# Nanobody side chains at the interface with an ESAT-6-like protein

Target, ESAT-6-like protein: MADIIRVQVEALAAQSKNATDAAEEIGQRLAGLRTRMDNLASTWTGGTAAPAYLDIWNEISEECHDMIEDLSWIGKSLSAAASAYTRMEHGAVQAFHEVNRSAPDSGRL

Starting nanobody binder, numbered sequentially along the chain: QVQLQESGGGLVQAGGSLRLSCAVSGSVSKIIDMDWYRQAPGKQRELVASLTSRGRTAYADSVKGRFTITRDNAKNTVYLQMNSLKPEDTAVYYCHAILLGSGPSDYFGYYWGQGTQVTVSS

Predicted complex (target, then binder):
Amino acid sequence: MADIIRVQVEALAAQSKNATDAAEEIGQRLAGLRTRMDNLASTWTGGTAAPAYLDIWNEISEECHDMIEDLSWIGKSLSAAASAYTRMEHGAVQAFHEVNRSAPDSGRL
Amino acid sequence: QVQLQESGGGLVQAGGSLRLSCAVSGSVSKIIDMDWYRQAPGKQRELVASLTSRGRTAYADSVKGRFTITRDNAKNTVYLQMNSLKPEDTAVYYCHAILLGSGPSDYFGYYWGQGTQVTVSS
């Protein structure tokens, strides 16, 4: 039982890290794409096509910001869940010791 | 260019309260989330509280019901209200943010403050 809870805590911590790492990767990729889009915008003077691509870029950027926010929040929530499991394990061990302390004293001789 | 500055730390007796502030300065376009972390001597840095731009929060289990994170969007400032403080809350508290800068080299990044000491005596 204690080993199963320990494995659950470790799994939650690993998924927390995976979520926050994914958020960082999206952010770094977005920063690289922004640099390319800024370069494109500075050299592109053709008609209505450049404004249309920049509008799409802005929409995609806002969606990516929301994904980063959600992934970061999920990662932090998973870390909080791992901590809550650790506290439940301590409470269950404490209750078990109290019950066992009472049970051996049956009063029969 | 973008900087986070914590304030409001200090010495307080157990059961007391403190309010930490973290102000963001520099060319900031958008704040995605802001967080508080803490690090006690000999321990790893741990998340205390987090607040997203859309208002979702996360708290460490050890501080739920005692600590509250809030934000003043007009001042680009996040606060940590710490009530019912315990000696176990003694740590350096760090502000952290995921944000978009307005400068050419700071479009997207993760930023840390320098930390503020909170000491809770019995």

All structures and binding effects described here are computed predictions, not measurements.

## CDR2 and CDR3 contacts

The first design swaps binder Arg56 to Asn and Tyr110 to His. Arg56 forms a salt bridge with target Asp70 and lies against target Trp73, while Tyr110 touches target Glu24. Should both swaps be adopted, the target is predicted to be held far more weakly. No reliable bound structure emerges to show why, and the starting sequence remains the baseline.

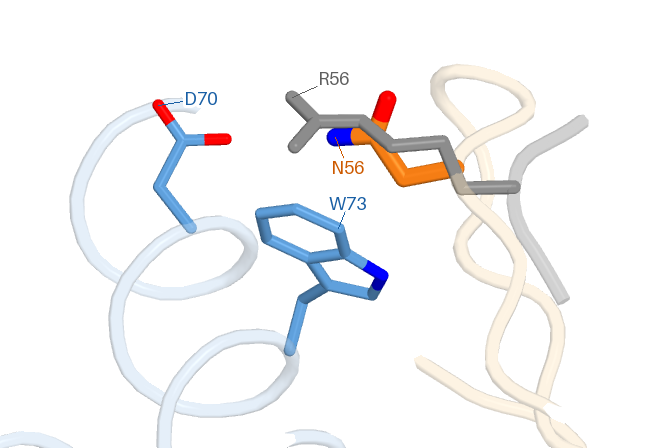
Binder Arg56 to Asn near target Asp70 and Trp73, with the old side chain gray, the new one orange and target residues blue. Each close-up shows one of several predicted models, with close polar atoms joined by dashes; a bond that most other predictions lack is treated as absent in the text.

The next design pairs Phe108 to Glu with Tyr110 to Asn. Phe108 rests on target Gly27 and Ile68, and Tyr110 on target Glu24. In this mutant, predicted binding is greatly diminished. The binder cannot be placed with confidence, but a charge at a nonpolar contact may contribute to the loss.

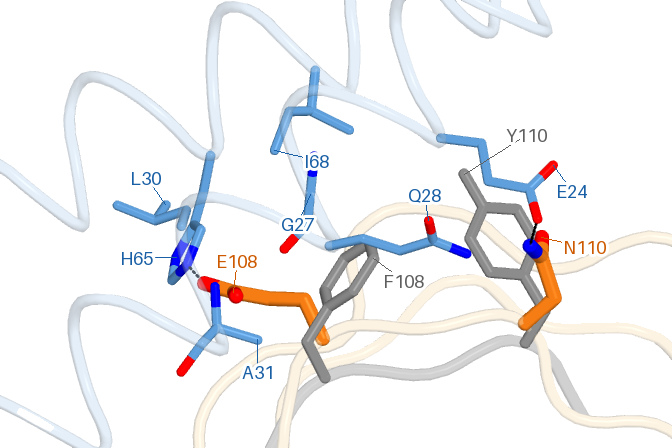
Binder Phe108 to Glu and Tyr110 to Asn near target Glu24, Gly27 and Ile68.

## Around target Lys76 and Glu69

Asp33 to Val replaces a salt-bridge partner of target Lys76, while Tyr110 to Phe alters the ring beside target Glu24. Together they leave the modelled hold on the target looser than the baseline's. Phe110 keeps its contact, and Val33 meets target Glu69 instead. Depriving that lysine of a polar partner is a plausible cause, although neither swap is isolated.

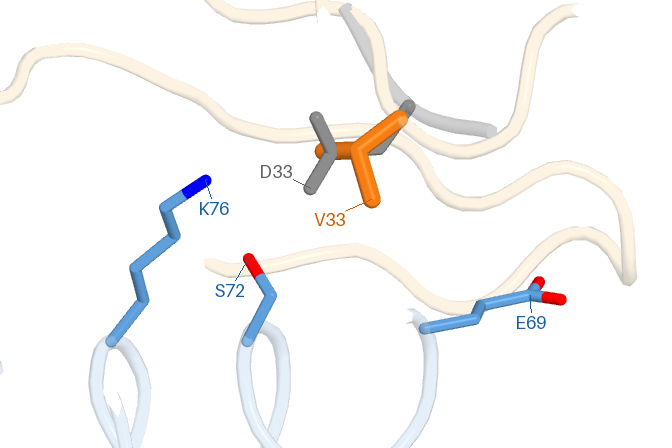
Binder Asp33 to Val near target Glu69, Ser72 and Lys76.

Asp33 to Tyr, made alone, replaces the same partner of target Lys76. The computed outcome is a less stable complex. The ring spreads over target Glu69, Ser72, Trp73 and Lys76, and the binder shifts. Binder Tyr37 gains a hydrogen bond to target Lys76, but the backbones of binder Arg54 and Thr57 lose theirs to the target. The added bulk probably unseats CDR2.

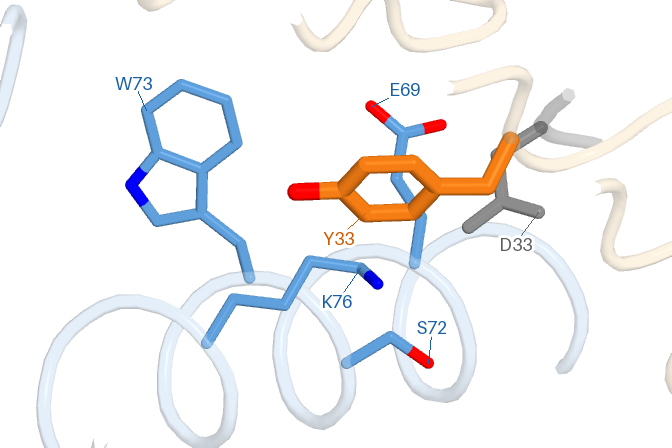
Binder Asp33 to Tyr near target Glu69, Ser72, Trp73 and Lys76.

Arg54 to Glu changes a residue that hydrogen-bonds to the backbone of target Asp66 and forms salt bridges with target Glu69 and Asp70. Here the swap sharply lowers predicted binding. No dependable complex is found, probably because this acidic patch repels the new carboxylate.

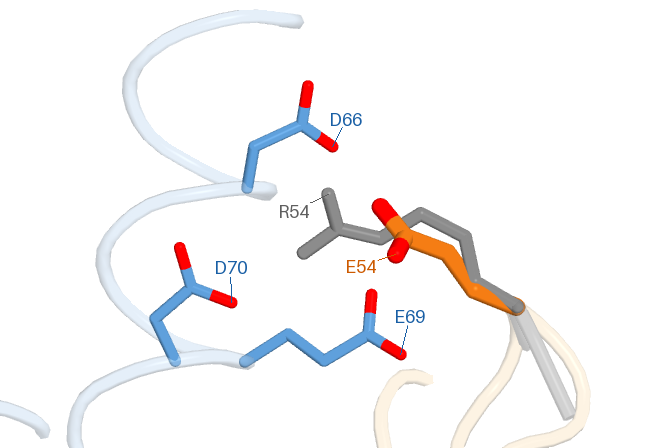
Binder Arg54 to Glu near target Asp66, Glu69 and Asp70.

Another design combines Thr52 to Lys with Ser102 to Asp. Thr52 hydrogen-bonds to target Glu69 and sits against target Trp73, whereas Ser102 only grazes target Arg34. With these swaps, the binder is expected to bind much less tightly. Its placement becomes uncertain. Lysine may be too long for the site, though the aspartate could also contribute.

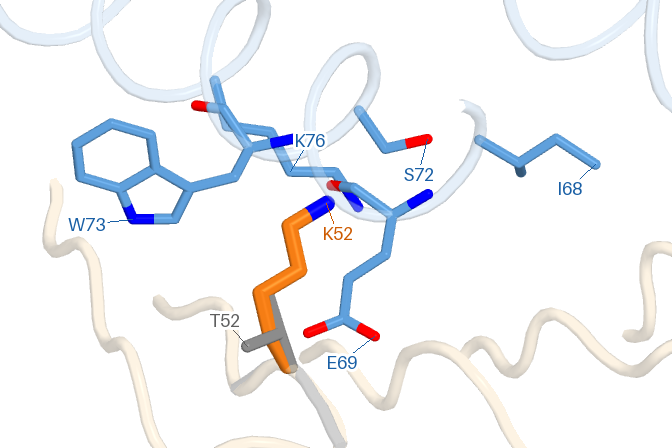
Binder Thr52 to Lys, overlaid on the baseline pose, near target Glu69, Ser72 and Trp73.

Thr52 to Arg alters the same contact with target Glu69 and Trp73, with no second swap. Should it be adopted, the predicted hold will be far weaker. Again no trustworthy structure results. A small hydrogen-bonding side chain seems to suit this position better than a long positive one, despite the nearby acid.

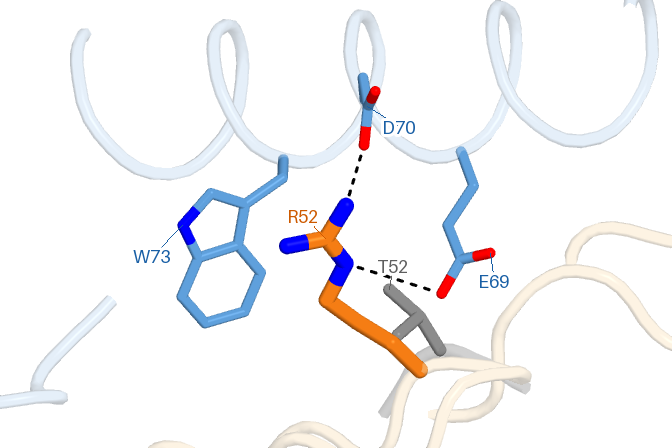
Binder Thr52 to Arg near target Glu69, Asp70 and Trp73.

Lys30 to Arg and Asp35 to Glu come together. The original residues form salt bridges with target Glu62 and Lys76, respectively. The mutant's computed binding is greatly diminished, and its contacts cannot be assigned. Both swaps conserve charge, so length or shape presumably matters at one or both sites.

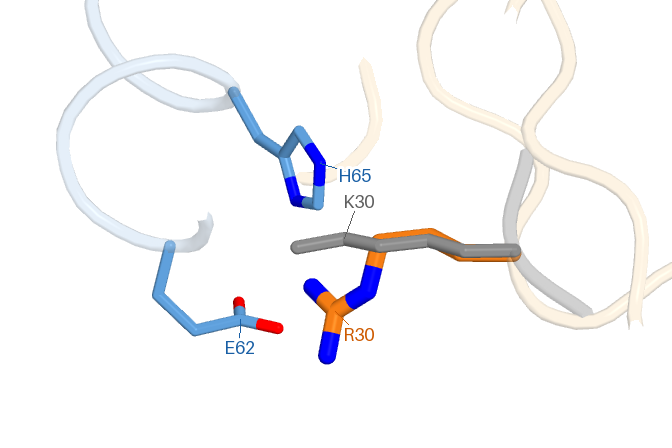
Binder Lys30 to Arg, overlaid on the baseline pose, near target Glu62 and His65.

Asp35 to Ile replaces an acid that both touches target Lys76 and pairs with its charge. It leaves the predicted hold far looser than the baseline's. No clear binding mode survives, plausibly because a hydrocarbon side chain cannot compensate the lysine's charge.

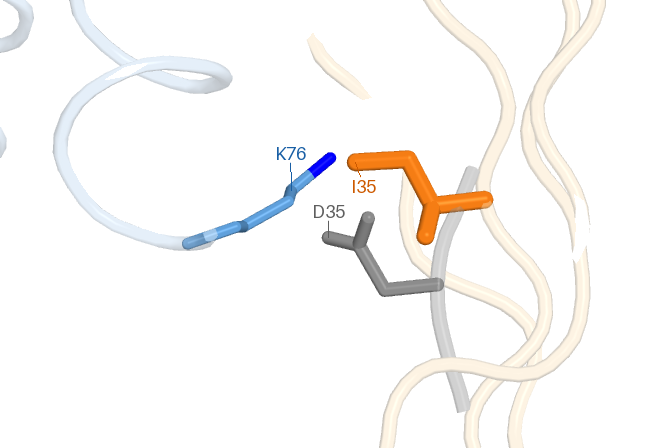
Binder Asp35 to Ile near target Lys76.

## Around target His65, Ser72 and Trp73

Ile98 to Phe enlarges a CDR3 residue that only brushes target Ser72. With this swap, the modelled binder appears to bind about as tightly as before. The ring reaches target Ala23, Glu24, Ile68 and Ser72, but the binder shifts and its Leu100 leaves target His65. Gains and losses may cancel, and the swap is not kept.

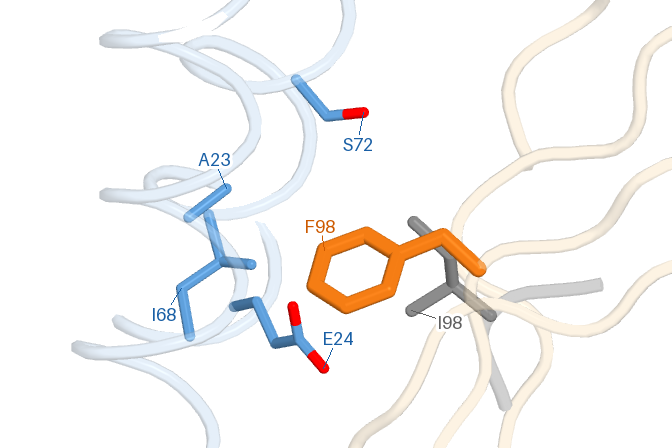
Binder Ile98 to Phe near target Ala23, Glu24, Ile68 and Ser72.

Arg56 to Leu is paired with Leu100 to His. Arg56 engages target Asp70 and Trp73, and Leu100 leans on target His65. The pair is predicted to destabilize the complex. Leu56 keeps the tryptophan contact without the salt bridge, while His100 touches target Leu30 and hydrogen-bonds to target His65. The cost could lie in either the greasier residue at 56 or the more polar one at 100.

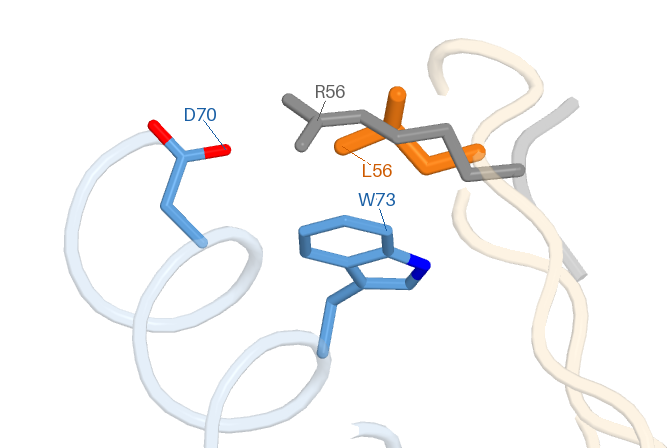
Binder Arg56 to Leu near target Asp70 and Trp73.

Arg56 to Asn returns, now with Ala58 to Val. Arg56 contacts target Asp70 and Trp73, and Ala58 scarcely reaches target Trp73 and Ser77. Here the swaps raise predicted binding, and both enter the baseline. Asn56 stays against target Trp73, Val58 settles on target Lys76 and Ser77, and binder Asp33 gains a hydrogen bond to target Ser72. Fuller packing may outweigh the lost salt bridge, although valine is not tested alone.

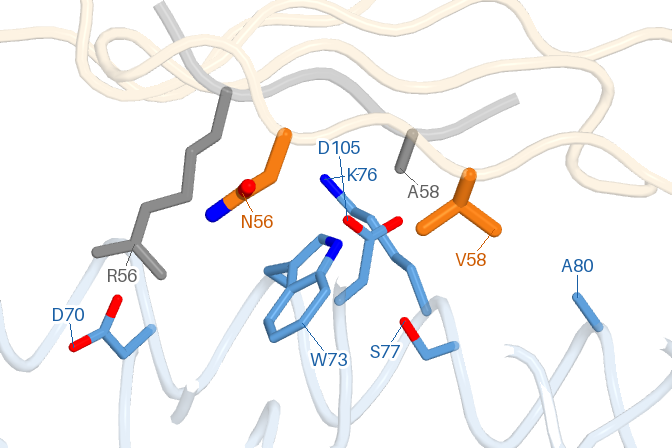
Binder Ala58 to Val and Arg56 to Asn near target Asp70, Trp73, Lys76 and Ser77.

Leu100 to Ile moves the branch point of the side chain lying on target His65. Should it be adopted, the target is expected to be held more tightly, so it joins the baseline. Ile100 touches the same histidine, and the contacts do not explain the gain.

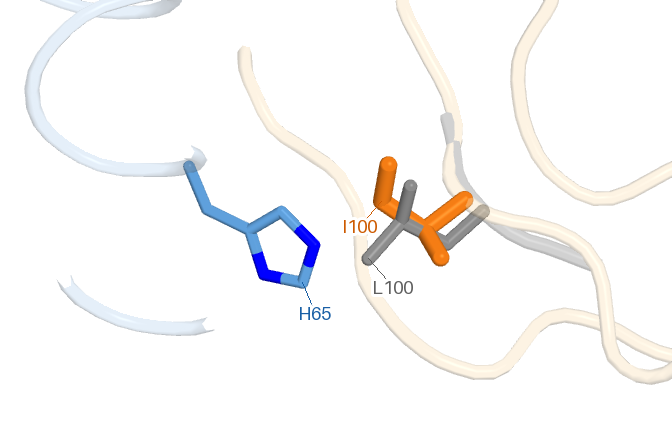
Binder Leu100 to Ile near target His65.

Ile32 to Asn changes a CDR1 residue nestled against target His65, Ile68 and Glu69. In this mutant, modelled binding is greatly diminished. Asn32 makes only glancing contact, binder Thr52 and Arg54 lose hydrogen bonding to target Glu69, and binder Asp33 ends up near that like-charged residue. Isoleucine's nonpolar bulk probably supports the surrounding polar network.

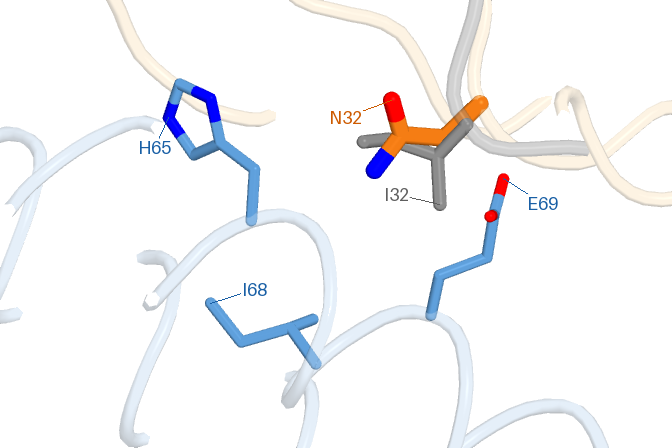
Binder Ile32 to Asn near target His65, Ile68 and Glu69.

## CDR3 and its neighboring loops

Tyr110 to His, now alone, changes the ring resting on target Glu24. It leaves the predicted hold about as it was and is not carried forward. His110 hydrogen-bonds to target Glu24, perhaps offsetting packing lost elsewhere at target Lys76 and Arg87. Both swaps of the first design are thus tolerated alongside binder Val58 and Ile100, which suggests that their effect depends on context.

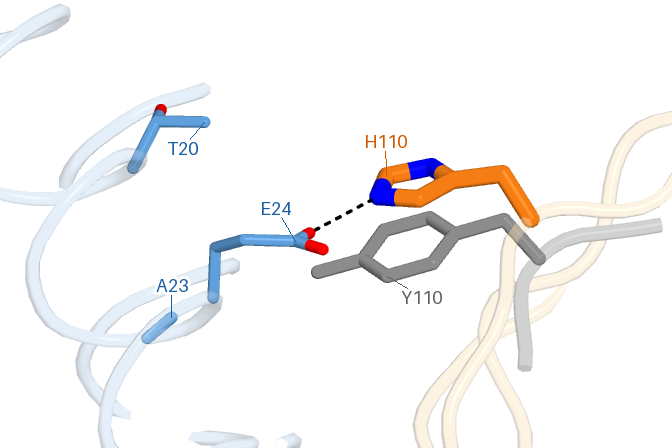
Binder Tyr110 to His near target Thr20, Ala23 and Glu24.

A broader design makes Ile32 to Arg, Thr57 to Gly, Val58 to Ala and Tyr110 to Leu. Ile32 contacts target His65, Ile68 and Glu69, and the Thr57 backbone bonds to target Trp73. Val58 meets target Lys76 and Ser77, and Tyr110 meets target Glu24. The computed outcome is a strongly destabilized complex with no reliable geometry. Disrupted packing at 32 and 58 would fit earlier results, but no single swap can be blamed.

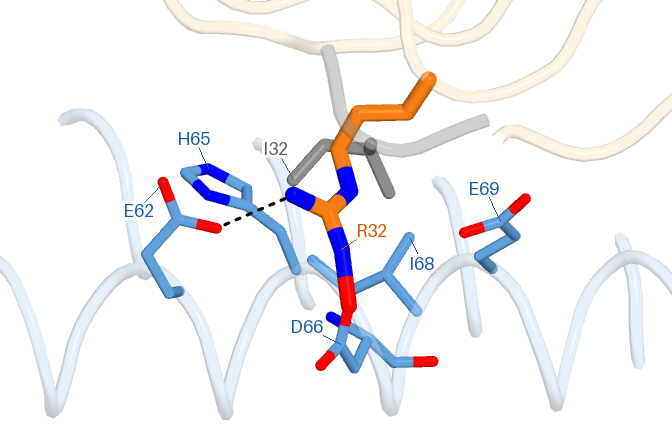
Binder Ile32 to Arg near target His65, Ile68 and Glu69.

Another combines Asp33 to Thr, Leu99 to Ile, Gly103 to Asn and Pro104 to Ser. Asp33 bonds to target Ser72 and Lys76, Pro104 skims target Asp38, and the others make no lasting target contact. Here the swaps raise predicted binding, and all enter the baseline. Thr33 replaces the salt bridge to target Lys76 with a hydrogen bond, while Ser104 lies against target Arg34 and hydrogen-bonds to target Asp38. Ile99 and Asn103 remain without steady partners. The added CDR3 contacts may help, but the effects cannot be separated.

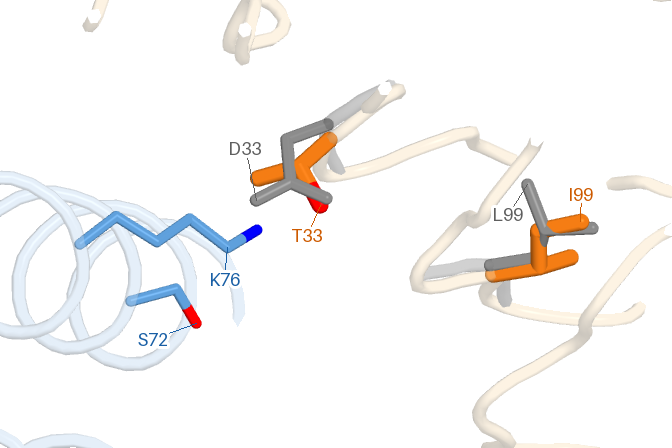
Binder Asp33 to Thr and Leu99 to Ile, with target Ser72 and Lys76.

Ser104 to Thr adds a methyl group to the residue contacting target Arg34 and Asp38. With this swap, the binder is predicted to bind about as tightly, and serine stays. Thr104 keeps those contacts and also reaches target Thr35, suggesting that the shared hydroxyl matters more than the extra packing.

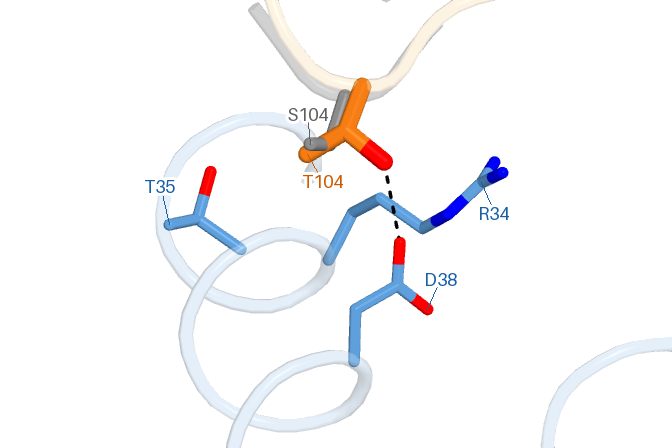
Binder Ser104 to Thr near target Arg34, Thr35 and Asp38.

## The interface as a whole

The best design carries Asp33 to Thr, Arg56 to Asn, Ala58 to Val, Leu99 to Ile, Leu100 to Ile, Gly103 to Asn and Pro104 to Ser. Its interface is modelled with confidence, and its predicted binding is far better than that of the starting nanobody.

Its sequence is: QVQLQESGGGLVQAGGSLRLSCAVSGSVSKIITMDWYRQAPGKQRELVASLTSRGNTVYADSVKGRFTITRDNAKNTVYLQMNSLKPEDTAVYYCHAIIIGSNSSDYFGYYWGQGTQVTVSS

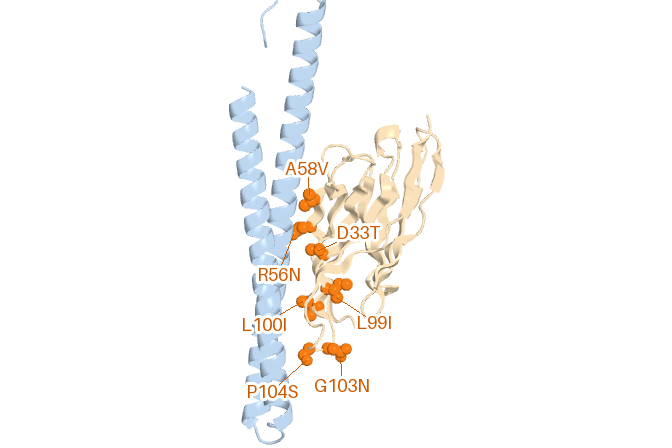
The final complex, with the target pale blue, the binder pale orange and side chains that differ from the start as orange spheres.

The predictions favor a binder that meets the acidic patch of target Asp66, Glu69 and Asp70 with arginine at 54, supported by a compact hydrogen-bonding threonine at 52 and a nonpolar isoleucine at 32. For target Lys76, they favor aspartate at binder position 35 and a small polar residue at 33. Branched nonpolar side chains suit binder position 100, against target His65, and apparently 58, against target Lys76 and Ser77. The best design also keeps its aromatic Tyr107 and Phe108 on the target helices and offers target Asp38 a hydroxyl from position 104. In a suitable background, binder position 56 needs no charge and 110 accepts histidine.

The predictions disfavor an acid at binder position 54, long positive side chains at 52, polar replacements at 32, and hydrophobic or bulky ones at 33 and 35. Extra contact alone, as at 98 and 104, brings no clear predicted gain.